# An antibody Fv on a Roseiflexus DNA polymerase beta domain

The surface this antibody covers is built around a short helix, with a strand and loops on one side and part of another helix on the other. It mixes nonpolar side chains with acids and amides, and belongs to a DNA polymerase beta domain protein region from Roseiflexus.

Target sequence: MKWPDAQTVERALREWAQALAEQHSSVVRVGYIGSYARGDWGVGSDVDVVLIIAQSDLPFEQRAAAWDTTSLPVPVDLLVYTLDEWQNLPRDSRFAQVVEREARWVWER

Starting Fv: VH: QVQLQQPGAELVKPGASVKLSCKASGYTSTESLINWVKQRPGQGLEWIGNILSSGTYTHYNEKFKNKATLTVDTSSSTAYMQLSSLTSDDSAVYYCANSLTNNYYWGQGTLVTVSA VL: DIVMTQAAPSVPVTPGESVSISCRSSKSLLNKYDITLLYWFLQRPGQSPQLLIYRISNRASGVPDRFSGSGSGTAFTLRISRVEAEDVGVYYCLQAMELPYTFGAGTKLELK

The predicted pose of the binder on its target:
């Protein structure tokens, strides 16, 4: 069985993000990082999705469960940030450096 | 350098409405939140609400939900706050403020005076 | 609503002294992902507020290093070492962790 390639995953993400933003006025930006963004994915790879929303009433660790990713062709590791959090992301953190180096943005409002 | 331009003053009558502007310049088209803040004379700062620069999402402090309406004209990069049913309690300076990466920019404020 | 308390409404200071201004939140602002949206602003007389500190302890661009922020959980402190005359004004903390965003009532720094 063939595992979905980067083109397939990115196309699905663009469609998912477009639909998500149409349903949710708070969606600001959608992108992905990790092995699919670097191009070193393999069989069993997840896609690491970054979702930026205007605000949330949920603590960070509970946000991912509120978003339906089941239409995507691979397992999803979803990180949901508010816009204020994103704008205050520590620039010297490991995560900020990963985003700067490899993030691929598929939808922006 | 980001700039938020607000008119200096508005004189209005009780019961009327006023629409305050906040024109943004000096930054890219990156989505941001535009906050509105009230300060009565000699008093502290009170958050009214915010709006995405696209205009698609707003949130209001419950205290202001029936007083303020936030909008954006994206073609002119101008945010607006309409204050309705004005009373003397609405006399204050109103700031717009834009939270951006590692910064927070403030307009100079608009003094609203509600007077018969 | 998270209530932000600045217990001292004013603090008298002599130029050259160091001073601390406190701000306490009614709810913990702990964020296990190290993004605590706690700001400090200075409003000088007749001016709009200006950002001093973001994320508890990070100085905004152009802010002198005599300003520092610290704290965690429910207790936050702005420290001004070697106070200068230009530091006079009202200092506000702001939390943006949950809606509605709330300011402290302000602490006025006054020269003795």
């Amino acid at each position: 069985m063939k595992w979905p390639d980067a083109q397939t995953v990115e196309r699905a993400l663009r469609e998912w993000a477009q639909a998500l933003a149409e349903q949710h006025s708070s969606v600001v930006r959608v992108g992905y990082i990790g092995s699919y963004a670097r191009g070193d994915w393999g069989v069993g790879s997840d896609v690491d999705v970054v979702l930026i929303i205007a605000q949330s009433d949920l603590p960070f660790e509970q946000r991912a469960a509120a978003w339906d990713t089941t239409s995507l062709p691979v397992p999803v590791d979803l990180l949901v940030y508010t816009l204020d959090e994103w704008q205050n992301l520590p620039r010297d953190s490991r995560f900020a450096q990963v985003v700067e180096r490899e993030a691929r943005w598929v939808w922006e409002r | 350098q980001v700039q938020l331009q607000q008119p200096g003053a508005e004189l209005v009558k009780p019961g009327a409405s006023v629409k305050l502007s906040c024109k943004a310049s000096g930054y890219t088209s990156t989505e941001s939140l535009i906050n509105w803040v009230k300060q009565r004379p000699g008093q502290g700062l009170e958050w009214i609400g915010n709006i995405l620069s696209s205009g698609t999402y707003t949130h209001y402090n419950e205290k202001f939900k029936n007083k303020a309406t936030l909008t954006v004209d994206t073609s002119s990069s101008t945010a607006y706050m309409q204050l309705s049913s004005l009373t003397s309690d609405d006399s204050a300076v109103y700031y717009c403020a834009n939270s951006l990466t590692n910064n927070y920019y403030w307009g100079q404020g608009t003094l609203v005076t509600v007077s018969a | 609503d998270i209530v932000m308390t600045q217990a001292a409404p004013s603090v008298p200071v002599t130029p050259g002294e160091s001073v601390s201004i406190s701000c306490r939140s009614s709810k913990s602002l702990l964020n296990k992902y190290d993004i605590t949206l706690l700001y400090w602003f200075l409003q000088r007389p007749g001016q709009s507020p200006q950002l001093l500190i973001y994320r508890i302890s990070n100085r905004a661009s152009g802010v002198p290093d005599r300003f520092s922020g610290s704290g965690s959980g429910t207790a936050f402190t702005l420290r001004i070492s070697r106070v200068e005359a230009e530091d006079v004004g009202v200092y506000y903390c702001l939390q943006a962790m949950e809606l509605p965003y709330t300011f402290g009532a302000g602490t006025k720094l006054e020269l003795k």

Nothing here is measured: the structures are predicted, and each effect on binding is judged from how a model rates the interface. Numbering runs sequentially along each chain, without an antibody numbering scheme. Binder residues are marked heavy-chain or light-chain, and all others are the target's.

The short helix spans L83 to N88. The heavy chain also covers S25, S26, V28, A54, Q55 and R109, while the light chain extends to F60, Y81 and P90. Each trial compares one substitution with the reference, the best design so far.

## The loop around Q55

Light-chain L99S, in CDR-L3, is predicted to improve binding. The leucine packs against Q55, whereas serine only grazes it. Heavy-chain H59 now meets Q55 and heavy-chain Y57 reaches S25, although hydrogen bonds from heavy-chain T56 to the S25 backbone and from light-chain Y101 to D84 disappear. A small polar residue may let the neighboring loops settle better around the glutamine. The variant becomes the reference.

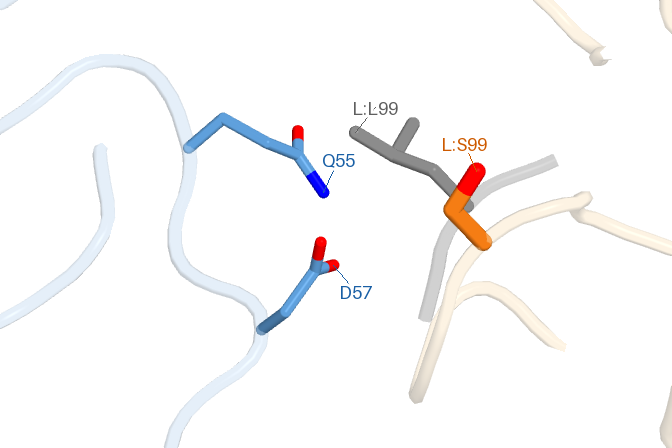
Light-chain L99S near Q55 and D57, with the old side chain gray, the new one orange and target residues blue. In every panel, a dashed line is a polar contact in that particular model; the text follows the consensus of the predictions, so the two can differ.

With heavy-chain Y57L, in CDR-H2, computed binding goes down sharply. The tyrosine lies across S25, S26, A54 and Q55, and the leucine variant has no reliable placement on the target. A broad, flat ring probably bridges these loops in a way that a shorter, branched side chain cannot. Tyrosine stays.

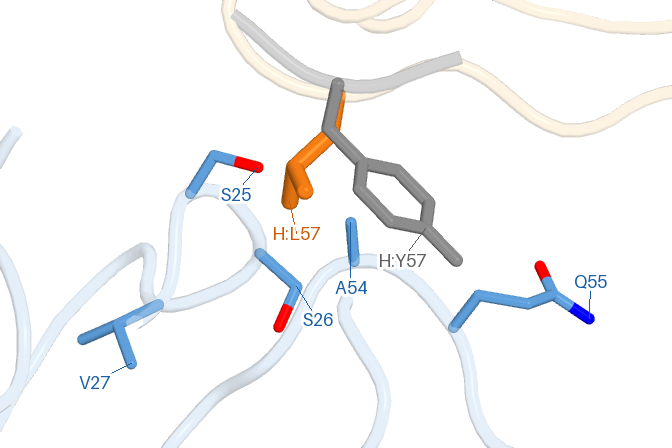
Heavy-chain Y57L laid onto the earlier pose, with S25, S26, V27, A54 and Q55.

## Along the short helix

Light-chain I35F, in CDR-L1, scores below the reference. Isoleucine rests on Y81, E85 and N88; phenylalanine keeps Y81 and E85 but trades N88 for F60. Reaching another aromatic residue evidently does not compensate, perhaps because the rigid ring fits less closely against the helix. The substitution is dropped.

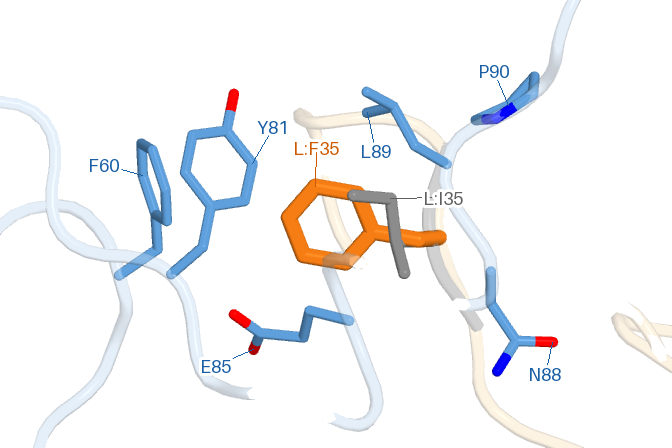
Light-chain I35F among F60, Y81, E85, N88, L89 and P90.

Heavy-chain T101A, in CDR-H3, is a predicted loss. Both threonine and alanine merely brush Q87. The variant even adds hydrogen bonds, a backbone one between heavy-chain E31 and Q87 and another from light-chain Y101 to D84, so the contacts do not explain the result. Threonine is retained.

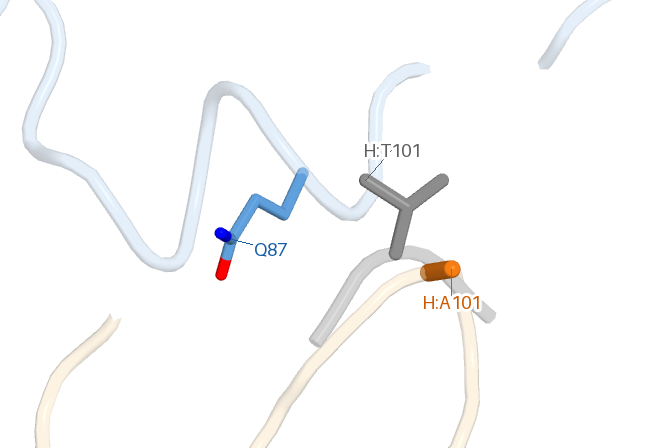
Heavy-chain T101A beside Q87.

Light-chain N31H, in CDR-L1, is predicted to be helpful. The asparagine has no lasting contact with the target, but histidine packs against F60 and hydrogen-bonds to E85. An imidazole suits a spot where an aromatic residue neighbors an acid, since it offers both a flat face and a hydrogen-bond donor. That dual role likely explains the gain, and the histidine joins light-chain S99 in the reference.

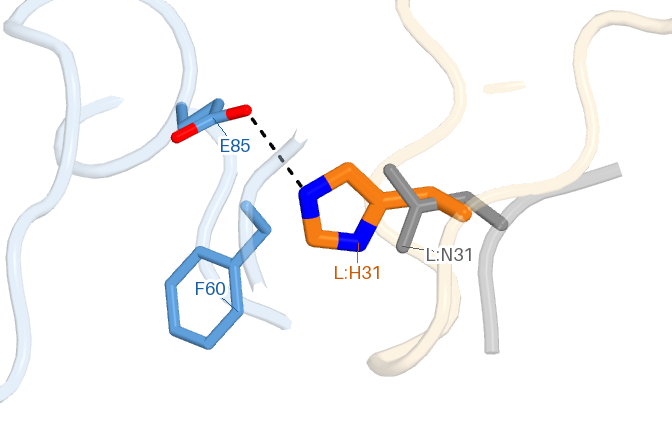
Light-chain N31H with F60 and E85.

Heavy-chain S99N, in CDR-H3, leaves computed binding about the same. Serine hydrogen-bonds to D84, and so does asparagine. Either a hydroxyl or an amide can donate to a carboxylate, so the interaction seems to tolerate this modest increase in size. With nothing gained, the reference keeps serine.

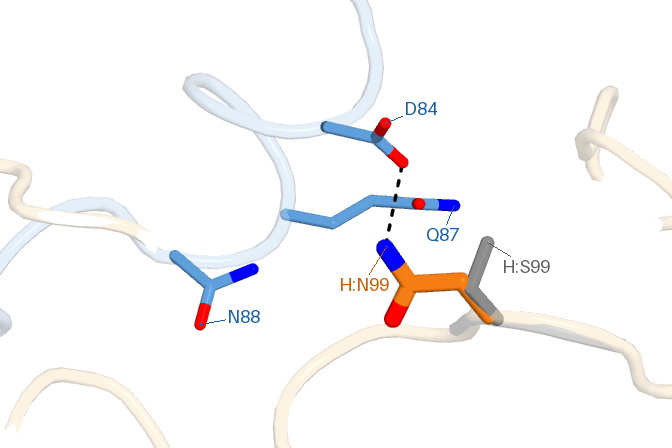
Heavy-chain S99N near D84, Q87 and N88.

Light-chain Y39D is predicted to impair binding. The tyrosine hydrogen-bonds to N88, while aspartate makes no persistent target contact. Elsewhere, heavy-chain E31 gains a backbone hydrogen bond with Q87 and light-chain K32 meets F60, but heavy-chain S54 leaves R109 and heavy-chain Y57 loses a hydrogen bond that it makes to Q55 in this reference. Aspartate is probably too short to reach N88, and it is not kept.

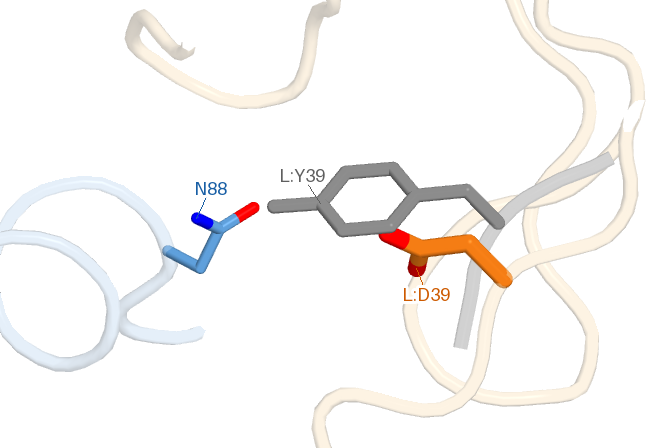
Light-chain Y39D and N88.

## Packing at L83 and across the helix

Heavy-chain L33T, in CDR-H1, brings a large predicted loss. Leucine packs against L83, a nonpolar pairing at the start of an otherwise polar helix. With threonine, the model cannot settle on a pose. The shorter, more polar side chain presumably leaves L83 poorly covered, and leucine remains.

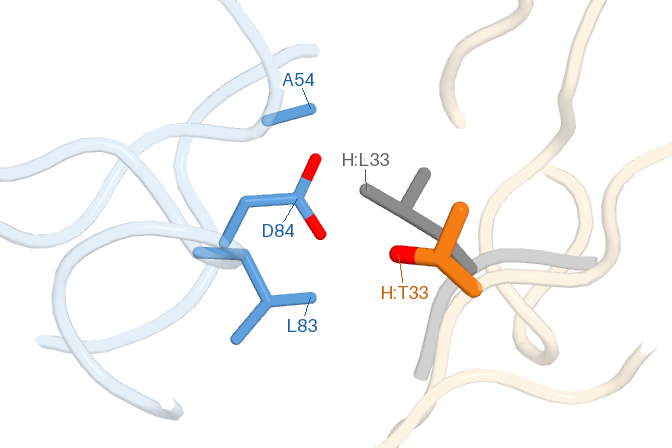
Heavy-chain L33T laid onto the earlier pose, with A54, L83 and D84.

Light-chain L37W, in CDR-L1, scores far below the reference. This leucine nestles against D84, E85 and N88, and the tryptophan variant yields no dependable complex. The indole is likely too bulky for a site pressed so closely against the helix, and it is rejected.

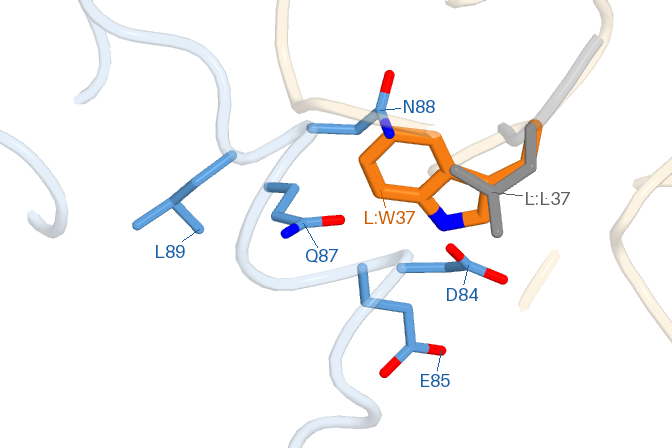
Light-chain L37W laid onto the earlier pose, with D84, E85, Q87, N88 and L89.

Light-chain L37N is also predicted to be very harmful. Asparagine, close to leucine in size, hydrogen-bonds to the D84 backbone and to N88, and still packs on N88, but the packing against D84 and E85 is gone. Polar residues have carbon surfaces too, and covering those seems to matter more here than adding hydrogen bonds, which must compete with water. Leucine stays.

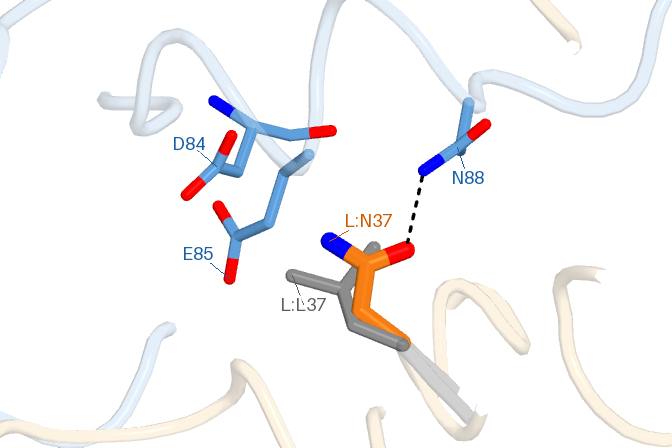
Light-chain L37N with D84, E85 and N88.

## The loops at S25 and A54

Heavy-chain Y57W is predicted to be harmless, with no clear benefit. Tryptophan covers S25, S26, A54 and Q55 as tyrosine does, but lacks its hydrogen bond to Q55. Taken with the leucine result, this suggests that the broad aromatic surface matters and the hydroxyl is dispensable. The reference is unchanged.

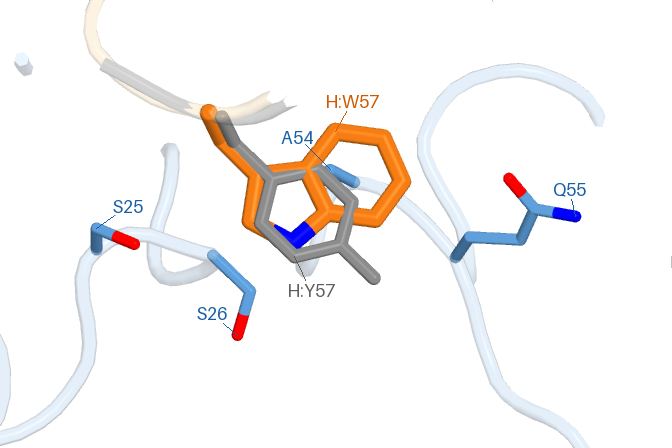
Heavy-chain Y57W against S25, S26, A54 and Q55.

## The helix face from D84 to N88

Computed binding falls steeply with light-chain L37F. Leucine's packing on D84, E85 and N88 gives way to a complex that the model cannot place with confidence. Phenylalanine is nonpolar, so that property alone is not enough. Together with tryptophan and asparagine, it points to a need for both leucine's compact shape and its hydrocarbon character, and leucine is kept.

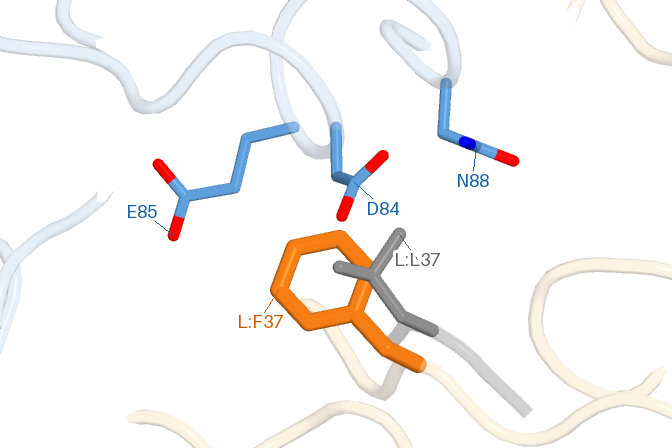
Light-chain L37F laid onto the earlier pose, with D84, E85 and N88.

Light-chain I35F, now tried with light-chain H31 present, is a large predicted loss. In this reference the isoleucine touches Y81, E85, N88, L89 and P90; with phenylalanine, no trustworthy pose emerges. The ring reached F60 in the earlier trial, so the histidine now packed there may leave it less room. Both backgrounds favor isoleucine, which stays.

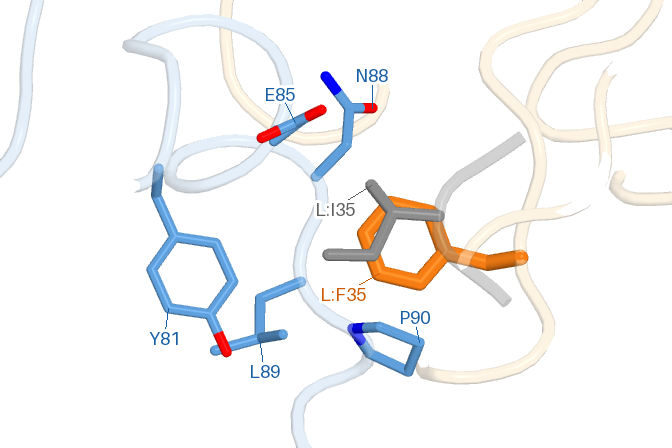
Light-chain I35F with Y81, E85, N88, L89 and P90.

Light-chain Y101K, in CDR-L3, scores above the reference. Tyrosine makes only glancing contact with D84 at this stage, whereas lysine forms a salt bridge with it. Heavy-chain S99 also gains a backbone hydrogen bond with Q87. A flexible, positively charged side chain is a natural partner for the aspartate, and this pairing probably accounts for the gain. Lysine enters the reference.

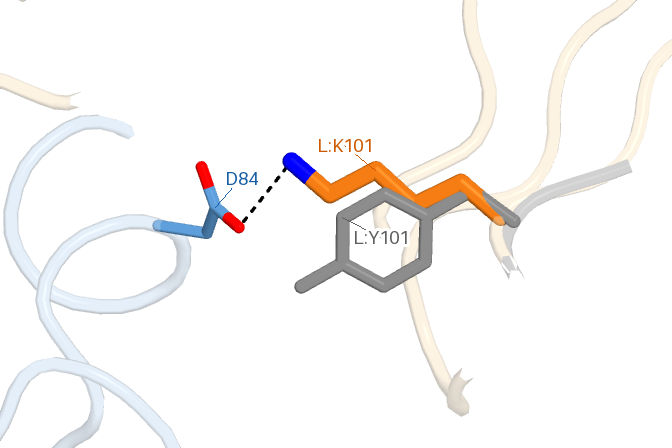
Light-chain Y101K and D84.

Light-chain Y39V is predicted to impair binding severely. Tyrosine's hydrogen bond to N88 is lost, and valine finds no stable contact in its place. The pose shifts, and the backbone hydrogen bond between heavy-chain S99 and Q87 goes too. Neither short replacement, charged or nonpolar, engages N88, which suggests that tyrosine's reach and hydroxyl help position the helix. Tyrosine is retained.

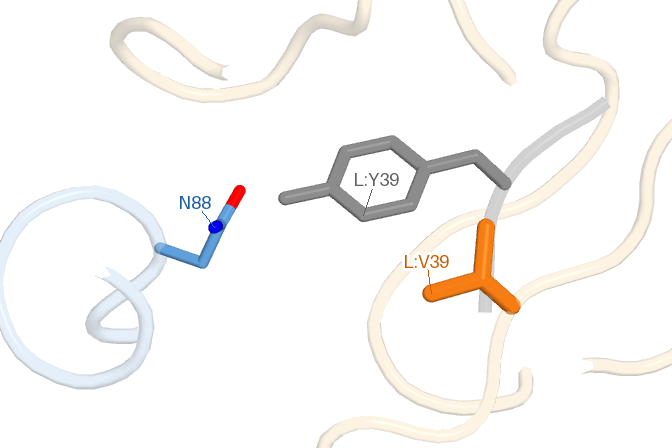
Light-chain Y39V and N88.

## What this surface asks of a binder

The best design carries light-chain L99S, N31H and Y101K, with the heavy chain unchanged. It scores far above the start, and its interface is predicted with confidence.

Final Fv: VH: QVQLQQPGAELVKPGASVKLSCKASGYTSTESLINWVKQRPGQGLEWIGNILSSGTYTHYNEKFKNKATLTVDTSSSTAYMQLSSLTSDDSAVYYCANSLTNNYYWGQGTLVTVSA VL: DIVMTQAAPSVPVTPGESVSISCRSSKSLLHKYDITLLYWFLQRPGQSPQLLIYRISNRASGVPDRFSGSGSGTAFTLRISRVEAEDVGVYYCLQAMESPKTFGAGTKLELK

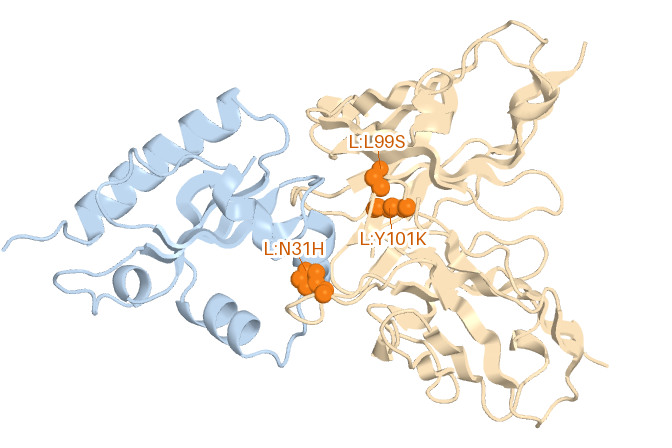
The final complex, with the target pale blue, the binder pale orange and the side chains that differ from the start as orange spheres.

The predictions favor close aliphatic packing on the short helix: heavy-chain L33 on L83, light-chain L37 across D84, E85 and N88, and light-chain I35 beside Y81 and E85. Around that core, they favor well-matched polar partners. D84 takes a lysine at light-chain 101 and a small donor, serine or asparagine, at heavy-chain 99. E85 and F60 share a histidine at light-chain 31, and N88 takes the long reach of light-chain Y39. The loops bearing S25 and Q55 are best covered by a large aromatic, tyrosine or tryptophan, at heavy-chain 57, with a small serine at light-chain 99.

The predictions argue against aromatic bulk at light-chain 35 and 37, polar replacements for the leucines at light-chain 37 and heavy-chain 33, short side chains at light-chain 39, leucine at heavy-chain 57 and alanine at heavy-chain 101. On this surface, extra hydrogen bonds are not predicted to make up for lost packing against the helix.